User: The target is PTS Lac IIB from Bombilactobacillus mellis, and the binder is an 80-residue minibinder.
Target sequence: MKKILLVCNSGMSTAMLAQKMNKAAPDQFSVMAKGEGEFLDFVADQDIVMVAPQIRYLIPQMRKELTKDIPVIGIDPRSYGLMRAQEILAAAQAELAKSEAL
Starting binder: GDEDDEDDDLDDIAALKAILKKFNRKFEQFFARMRKILESDGDGDGDEDEYRKLMRMFDRLIEKMDKVNDALQKKMEKKS

Predicted starting complex, target first:
């Protein structure tokens, strides 16, 4: 089981997206949503960080702040707004597959 | 000097973040309206018209949000 940390600025939509993603792939992924100001407190257990499109600008800084070598990728804005959980999970799986090929 | 340019960059960053806060509120409004449409079982052509209007508004919101994110990223990279 892989763990996804969704990082957002705030708002109900990211928490609902996490819930929808958990329902879509309960045996493959565990998804949690946290704010940008607290994500470092929760990243130790996570396999990938996915960043809400409203704060995509923080990705380079987030990569520098991480002590764990895990992917940090932005969520496609259209998939995020329409809560296309399976598309977002597929993006996470594709990125994790790159890390496993090492 | 160069410190004055850095102070201008910090002011720009704050202004751009304020714009993103406005976009975030609009995004949550979009989500609430879209959820109402999906819960109403599509009571006819009126709901489809509302969906299409929301999607056009959402596409414009995404475009503007991407531009502000690009500008913020450049400003923050220049600062560092």
């Amino acid at each position: 089981m892989k763990k996804i940390l969704l990082v957002c600025n705030s708002g109900m939509s990211t928490a609902m997206l996490a819930q929808k993603m958990n329902k879509a792939a309960p045996d493959q992924f565990s998804v949690m949503a946290k704010g940008e100001g607290e994500f470092l407190d929760f990243v130790a257990d996570q396999d990938i960080v996915m960043v809400a499109p409203q704060i995509r600008y923080l990705i380079p800084q987030m990569r520098k702040e991480l002590t764990k070598d895990i992917p940090v990728i932005g969520i496609d804005p259209r998939s995020y707004g329409l809560m296309r959980a399976q598309e977002i999970l597929a993006a996470a799986q594709a990125e994790l597959a790159k890390s496993e090929a090492l | 000097g160069d410190e004055d340019d850095e102070d201008d960059d910090l002011d720009d960053i704050a202004a751009l973040k304020a714009i993103l806060k406005k976009f975030n509120r609009k995004f949550e409004q979009f989500f609430a309206r879209m959820r109402k449409i999906l819960e109403s079982d599509g009571d006819g052509d009126g709901d489809e018209d509302e969906y299409r209007k929301l999607m056009r508004m959402f596409d414009r919101l995404i475009e503007k949000m991407d531009k502000v994110n690009d500008a913020l990223q450049k400003k923050m990279e220049k600062k560092s």

Model: Structures and outcomes here are both computed: each effect is a structure prediction model's interface score, and no experiment has confirmed any of it.

User: Start with L20F/D70G. What do those two changes do?

Model: L20, on the binder's first helix, rests against target Y57. D70, on the second helix, forms a salt bridge with target R56. The variant is inferior by the score, so the starting design stays as the current lead. F20 still reaches Y57 and adds Q54, but G70 has no side chain to offer and the charge pairing with R56 is gone. That loss is a plausible cause, though the two changes aren't separated. Binder F27 also loses its contact with target Y80.

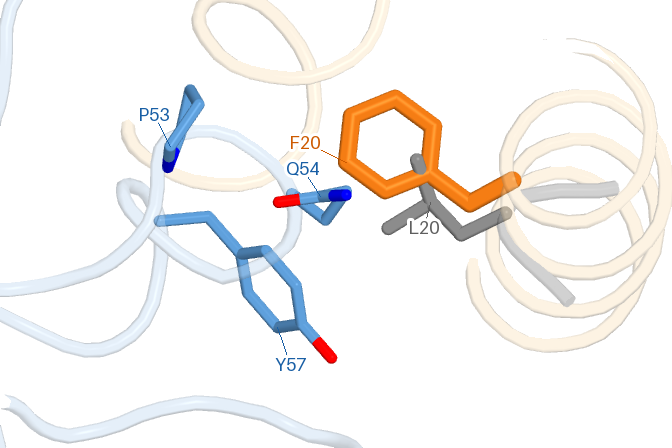
Close-up of L20F near target P53, Q54 and Y57, with the old side chain in gray, the new one in orange and the target in blue. Here and below, any dashes link polar atoms that lie close in one sampled model; the text goes by what most predictions agree on, which may be fewer bonds.

User: What about F27Y/R35M? Tyrosine keeps the ring and adds a hydroxyl.

Model: F27, on helix 1, sits against target Y80 and G81, while R35, further along the same helix, only grazes M16. Predicted binding is essentially unchanged, and the current lead stays. Y27 keeps both neighbors and its side chain gains a hydrogen bond to the backbone of G81. M35 has no lasting contact, and binder M65 loses its touch on P53. The new polar contact may simply be offset by small losses elsewhere.

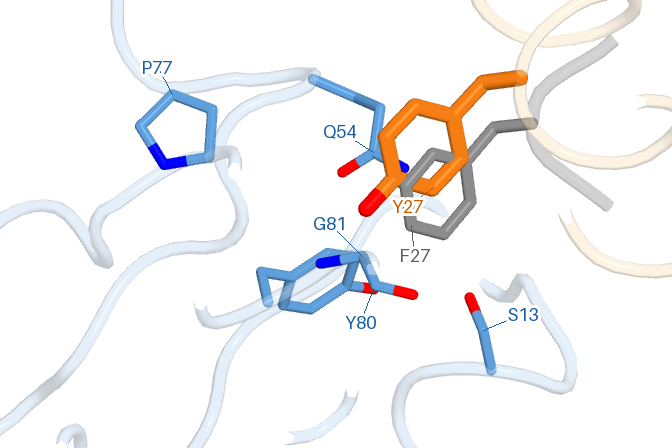
Close-up of F27Y with target S13, Q54, P77, Y80 and G81.

User: Next, E28L/F31W/F58I, three changes across both helices.

Model: In the current lead, E28's side chain hydrogen-bonds to target S13, both side chain and backbone. F31 packs against S13 and M83, and F58, on helix 2, against G81. By the score, the variant is level with the lead, which is kept. L28 can't form those hydrogen bonds and is left at the edge of S13, and I58 loses its target contact. W31, however, now covers G81 and L82, and binder N24 packs against Q54. Gains in nonpolar contact may balance the lost polar ones, but the changes can't be told apart.

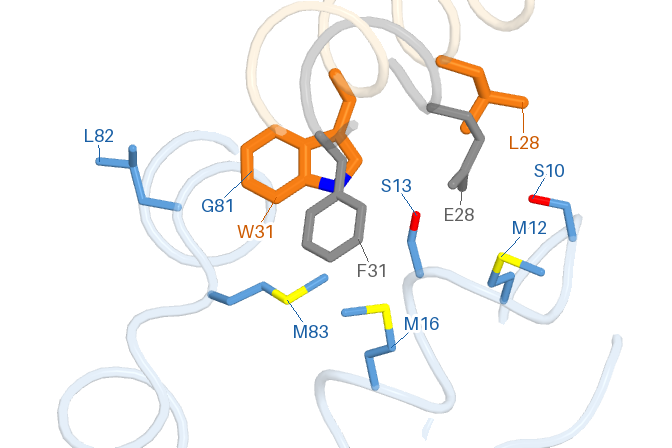
Close-up of F31W and E28L with target S10, M12, S13, M16, G81, L82 and M83.

User: And L20E/E28Q/L72W?

Model: L20 and L72, one on each helix, both lean on the ring of target Y57, and E28 hydrogen-bonds to S13. Predicted affinity is lower, and the variant is dropped. The model doesn't settle on a placement for the three new side chains, so there are no new contacts to read. A likely contributor is L20E, which puts a charge where a greasy side chain met an aromatic ring, but the other two changes may share the blame.

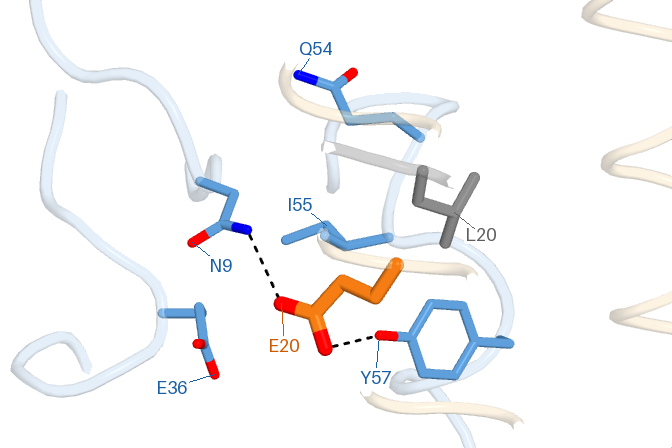
Close-up of L20E with target N9, E36, Q54, I55 and Y57.

User: Try F27Y in other company: G1P/F27Y/S80Q.

Model: F27 again starts against Y80 and G81. G1 and S80 lie at the two ends of the chain; G1 touches nothing on the target and S80 only brushes K64. Predicted binding neither strengthens nor weakens, so nothing is carried forward. Y27 now packs against P53, Q54 and Y80 and its side chain hydrogen-bonds to the backbone of P77 and G81, while Q80 lies along K64. N24 exchanges its bond to the Q54 side chain for one to that residue's backbone. The added contacts don't explain why the score stays flat.

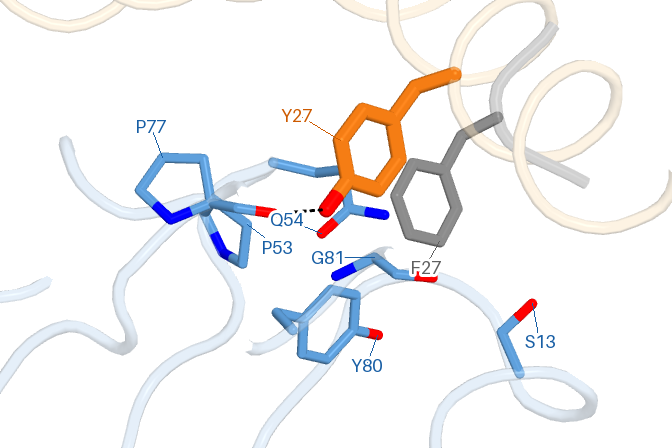
Close-up of F27Y with target S13, P53, Q54, P77, Y80 and G81.

User: What follows from R35I/M65Y/N69V?

Model: N69, in the middle of helix 2, is the busiest of these: its side chain hydrogen-bonds to the backbone of target P53, R56 and Y57 and packs against R56 and Y57. M65, one turn earlier, covers P53 and Q54, and R35 barely reaches M16. Predicted binding is much weaker, and the current lead stands. No reliable placement emerges for the new residues. Valine can't make N69's side-chain hydrogen bonds, which is a reasonable suspect, although M65Y and R35I changed at the same time.

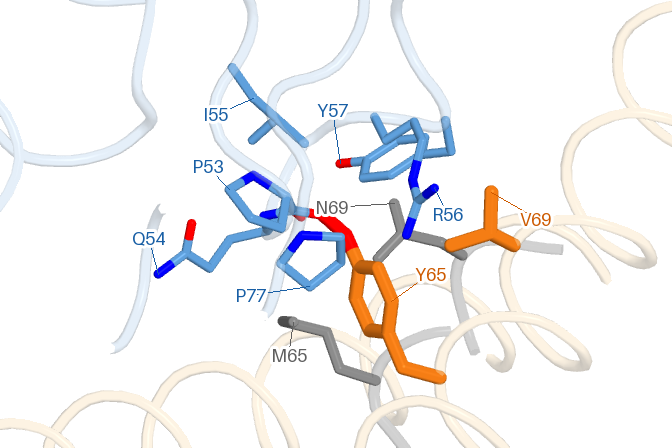
Close-up of M65Y and N69V with target P53, Q54, I55, R56, Y57 and P77.

User: Two acids on helix 2 next: D66E/D70L.

Model: Both D66 and D70 form salt bridges with target R56, and D66 also hydrogen-bonds to R56 through its own backbone. The score barely moves, and the current lead is retained. E66 keeps the salt bridge but not the backbone bond, and L70 has no steady contact. N24 gains packing on Q54, while N69 loses its packing on R56. One acid facing R56 may be enough to hold the score here.

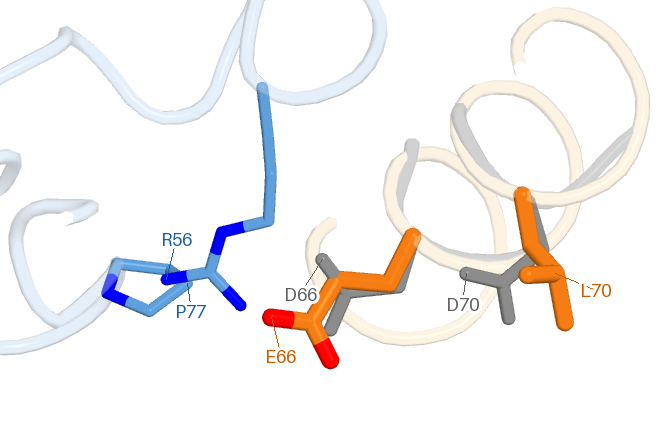
Close-up of D66E and D70L with target R56 and P77.

User: Then N69D/Q73Y, where asparagine becomes its acidic counterpart.

Model: N69 holds the backbone of P53, R56 and Y57 through its side chain, and Q73, one turn on, packs against Y57 and P60. This variant is inferior by the score, and neither change is kept. The new side chains aren't placed with confidence. Aspartate is close to asparagine in size but carries a charge and lacks the amide's NH group, so it may not replace the same hydrogen bonds. Q73Y could also contribute.

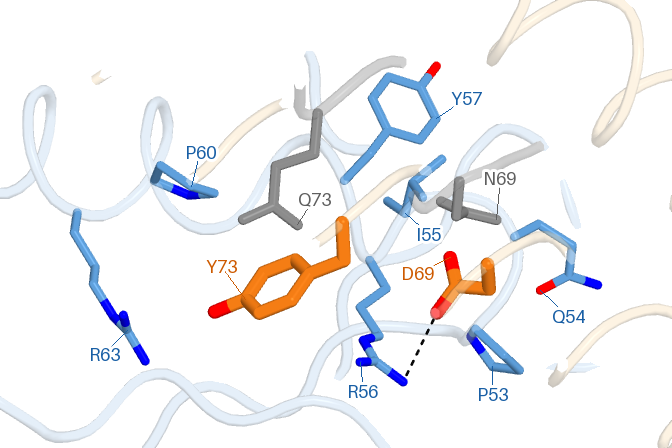
Close-up of N69D and Q73Y with target P53, Q54, I55, R56, Y57, P60 and R63.

User: D8R/F27Y/Q73I brings back the tyrosine with two different partners. How does it do?

Model: D8, near the start of helix 1, touches nothing on the target. F27 sits on Y80 and G81, and Q73 on Y57 and P60. Predicted affinity is higher, and all three changes enter the current lead. I73 keeps the contacts with Y57 and P60, Y27 packs on Q54 and Y80 and its side chain bonds to the backbone of P77 and G81, and R8 remains free of the target. Since F27Y made no difference in two earlier combinations, the gain may owe more to D8R, Q73I or the combination. A nonpolar side chain at 73 suits the ring of Y57.

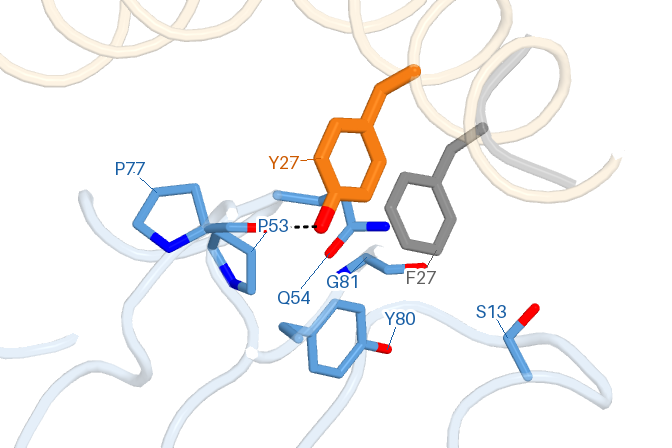
Close-up of F27Y with target S13, P53, Q54, P77, Y80 and G81.

User: On that new lead, what does F58R/D59M do?

Model: F58 now packs against target R78, and D59, beside it on helix 2, barely reaches the same arginine. Predicted binding is stronger, so both changes are carried forward. The binder shifts its pose. R58 hydrogen-bonds to S13, and M59 packs against R78, G81 and L82. E28 picks up G11 and another bond to the S13 backbone, while Y27 gives up Q54. M59's broader nonpolar contact is a likely help, but the shift and the paired change prevent a clean assignment.

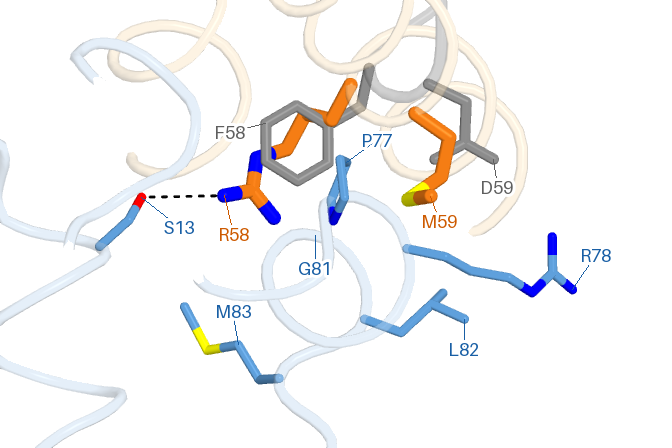
Close-up of D59M and F58R, with the old binder laid onto the new pose, and target S13, P77, R78, G81, L82 and M83.

User: N24K/I62Y next. One changes a small amide, the other an aliphatic residue.

Model: N24, on helix 1, hydrogen-bonds to Q54. I62, on helix 2, nestles among P53, P77 and Y80. The variant scores far below the current lead and is discarded. The model finds no dependable position for K24 or Y62. Lysine is longer and charged, and tyrosine is bulkier than isoleucine, so either might fit poorly in these places; the result doesn't say which matters more.

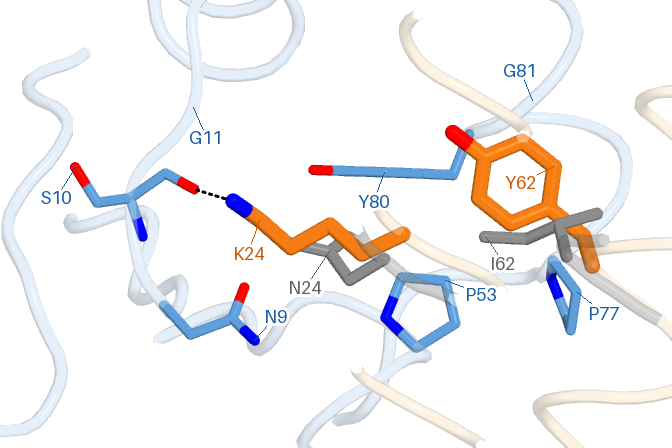
Close-up of I62Y and N24K with target N9, S10, G11, P53, P77, Y80 and G81.

User: And Y27L/E28Q/L72M?

Model: Y27 rests on Y80. E28 packs on G11 and its side chain bonds to S13 and to the backbone of M12 and S13. L72 packs on Y57. Predicted affinity is lower, and the current lead is unchanged. L27 moves from Y80 to Q54, Q28 loses all steady contact, and M72 still meets Y57. Replacing the charged E28 with a neutral amide coincides with the loss of a whole set of polar contacts, which probably hurts, though Y27L is an equally open possibility.

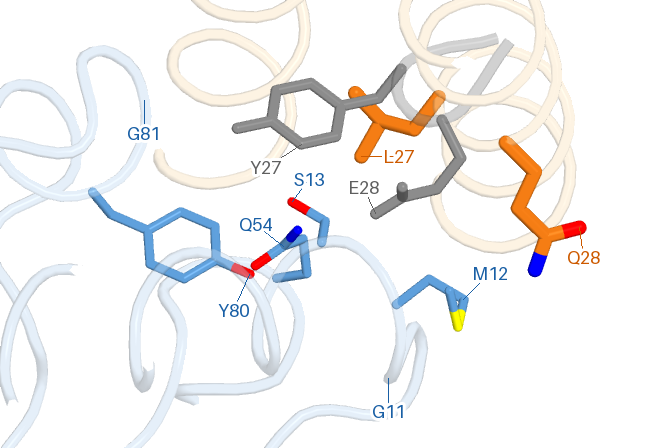
Close-up of E28Q and Y27L with target G11, M12, S13, Q54, Y80 and G81.

User: What about E6R/D11R/M76L, with two charge reversals near the start of helix 1?

Model: E6 and D11 make no steady contact with the target. M76, near the end of helix 2, packs on Y57. The variant is superior by the score and becomes the current lead. L76 keeps the Y57 contact, and R6 and R11 still touch nothing. The contacts therefore don't explain the gain. Easing the crowd of negative charges at that end of the binder is one possibility.

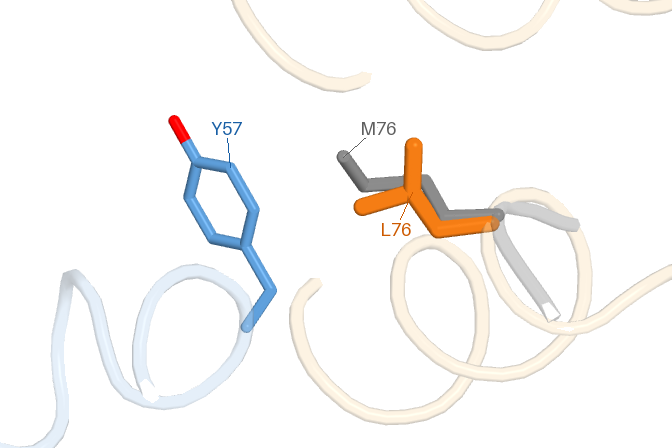
Close-up of M76L with target Y57.

User: Now L20E/R58L/L76R.

Model: L20 and L76 both pack on Y57, and R58 hydrogen-bonds to S13. Predicted binding drops sharply, and the variant is rejected. None of the three new side chains gets a trustworthy placement. Two nonpolar partners of an aromatic ring become charged at once, which likely weakens the grip on Y57, while R58L also removes a polar contact.

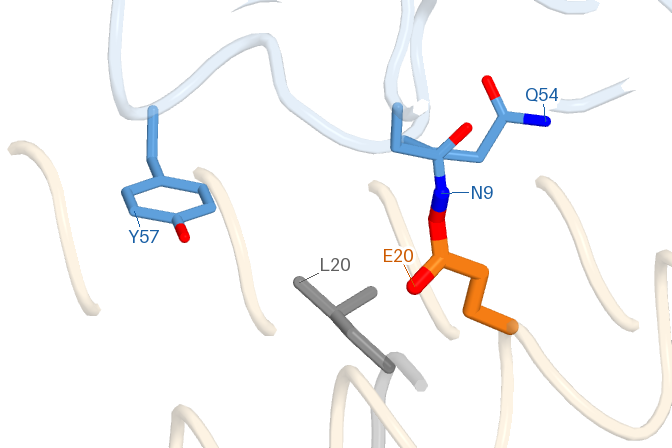
Close-up of L20E with target N9, Q54 and Y57.

User: K17F/N69S/L72F puts two phenylalanines near the same tyrosine. What happens?

Model: K17 and L72 both pack on Y57. N69's side chain bonds to the backbone of P53, Q54, R56 and Y57, and it packs on R56 and Y57. Predicted affinity is far lower, and nothing is carried over. The new residues have no settled positions in the model. Serine is polar but shorter than asparagine, so it may not span the same set of bonds; the two phenylalanines may add trouble of their own.

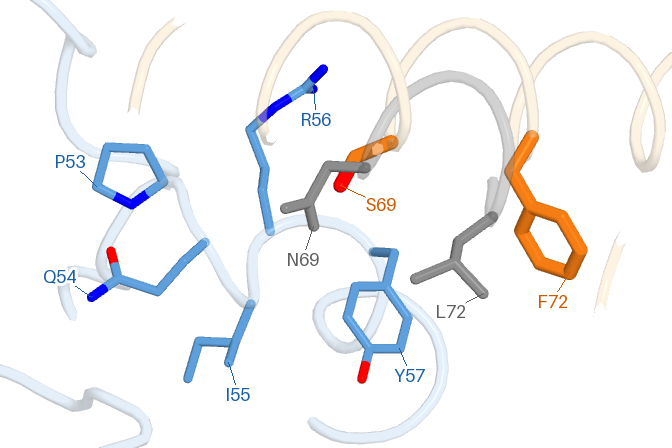
Close-up of N69S and L72F with target P53, Q54, I55, R56 and Y57.

User: R35Q/M55Q/I62L?

Model: R35 grazes M12, M55 packs on L82, and I62 lies against P53, Q54, P77 and Y80. Predicted binding is stronger, and all three changes join the current lead. Q35 packs on M16, Q55 stays on L82, and L62 keeps only Y80. R58 switches its hydrogen bond from S13 to the backbone of G81. L62 remains nonpolar beside Y80, but it has fewer neighbors than before, so the contacts alone don't account for the gain.

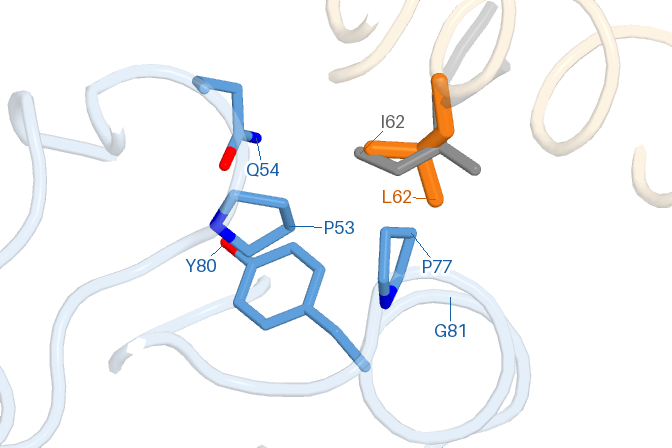
Close-up of I62L with target P53, Q54, P77, Y80 and G81.

User: D9I/M65D is next, with an acid replacing methionine at 65.

Model: D9 is clear of the target, and M65 packs on Q54. The variant is superior by the score, and both changes are kept. D65 still packs on Q54, and I9 makes no contact. Around them, Q55 gains a side-chain bond to the backbone of G81, L62 adds Q54, and N24 trades its bond with Q54 for packing on N9. A polar side chain at 65 is compatible with the polar Q54, but D9I could also be responsible.

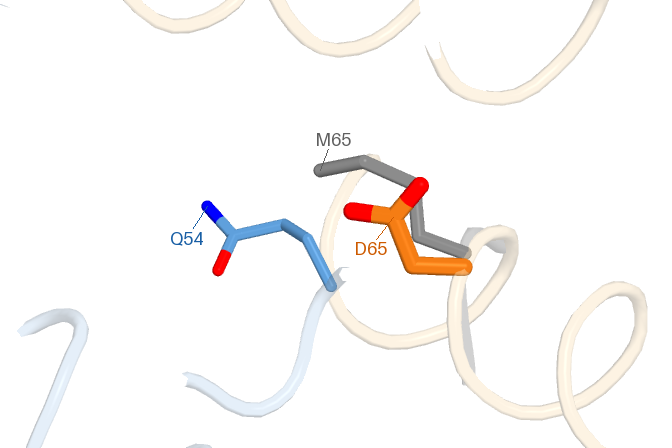
Close-up of M65D with target Q54.

User: And E3P/M34Q?

Model: Neither E3, near the start of the binder, nor M34, on helix 1, has a steady target contact. The score is about the same, and the current lead remains. P3 and Q34 don't touch the target either, which fits the lack of effect.

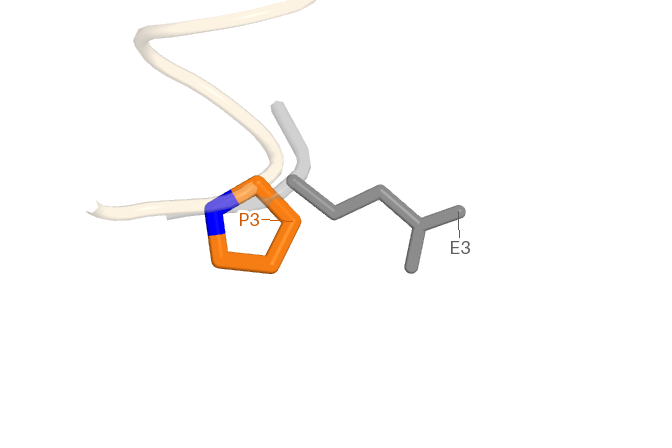
Close-up of E3P, with no target residue near enough to be drawn.

User: What do D65L/D70W/L76I do?

Model: D65 packs on Q54, D70 forms a salt bridge with R56, and L76 packs on Y57. Predicted affinity falls by a wide margin, and the current lead is kept. L65 barely meets Q54, W70 packs on R56 without the salt bridge, and I76 only skims Y57. Q55 also loses its bond to G81. Weaker contact at several places at once is the likely reason, with no single change identified.

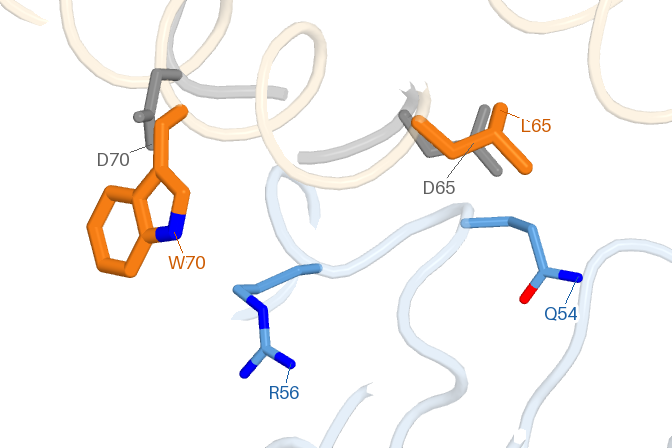
Close-up of D70W and D65L with target Q54 and R56.

User: Which design is the best overall, then?

Model: It is the lead formed with D9I/M65D. Relative to the start, it carries E6R, D8R, D9I, D11R, F27Y, R35Q, M55Q, F58R, D59M, I62L, M65D, Q73I and M76L, and its predicted binding is far stronger.
Final binder: GDEDDRDRILRDIAALKAILKKFNRKYEQFFARMQKILESDGDGDGDEDEYRKLQRMRMRLLEKDDKVNDALIKKLEKKS

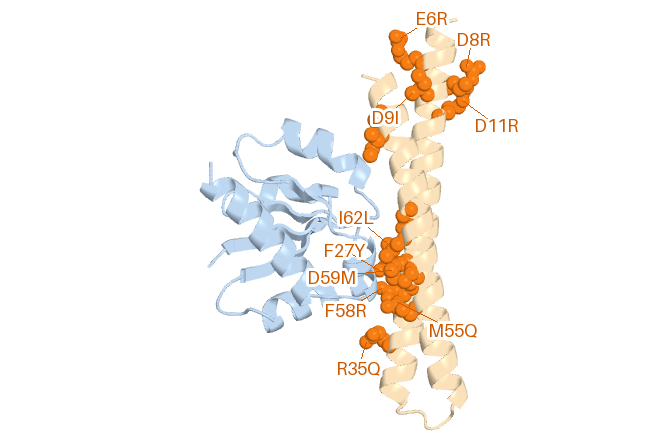
The whole final complex, with the target in pale blue, the binder in pale orange and the side chains that differ from the start as orange spheres.

User: What does this target want from a binder?

Model: The predictions favor a nonpolar cluster around target Y57. L20, L72, I73 and L76 supply it in the final design, with K17 alongside. Variants with a charge at 20 or 76 all fare worse, and so does every replacement tried at L72, even nonpolar ones, though always in mixed company. At 76, leucine appears in a gain and isoleucine in a large loss, so being nonpolar isn't the whole story.

N69 deserves the most caution. Its side chain reaches the backbone from P53 to Y57, and valine, aspartate and serine there all appear in weaker variants. Keep asparagine. Keep an acid at 66 for R56 as well; D70 adds a second salt bridge, but its value is less certain, because D70L with D66E costs nothing.

Near Y80, the predictions favor a modest nonpolar residue at 62, where leucine does well and tyrosine appears in a large loss. An aromatic residue at 27 is a sound choice, with tyrosine about equal to phenylalanine. M59 suits the surface of R78, G81 and L82, and polar Q55 and R58 can reach the backbone of G81. At 65, aspartate beside Q54 is the choice that accompanies a gain.

Around S13, E28 offers a rich set of polar contacts. Glutamine there accompanies two losses, but leucine appears in a neutral variant, so glutamate is favored rather than proven essential. N24 is best left alone, given the large loss that includes lysine.

Finally, avoid judging by contacts alone. The changes at 6, 8, 9 and 11 never touch the target, yet each arrives in a variant that gains. Less negative charge there may help, but none of them was tested by itself.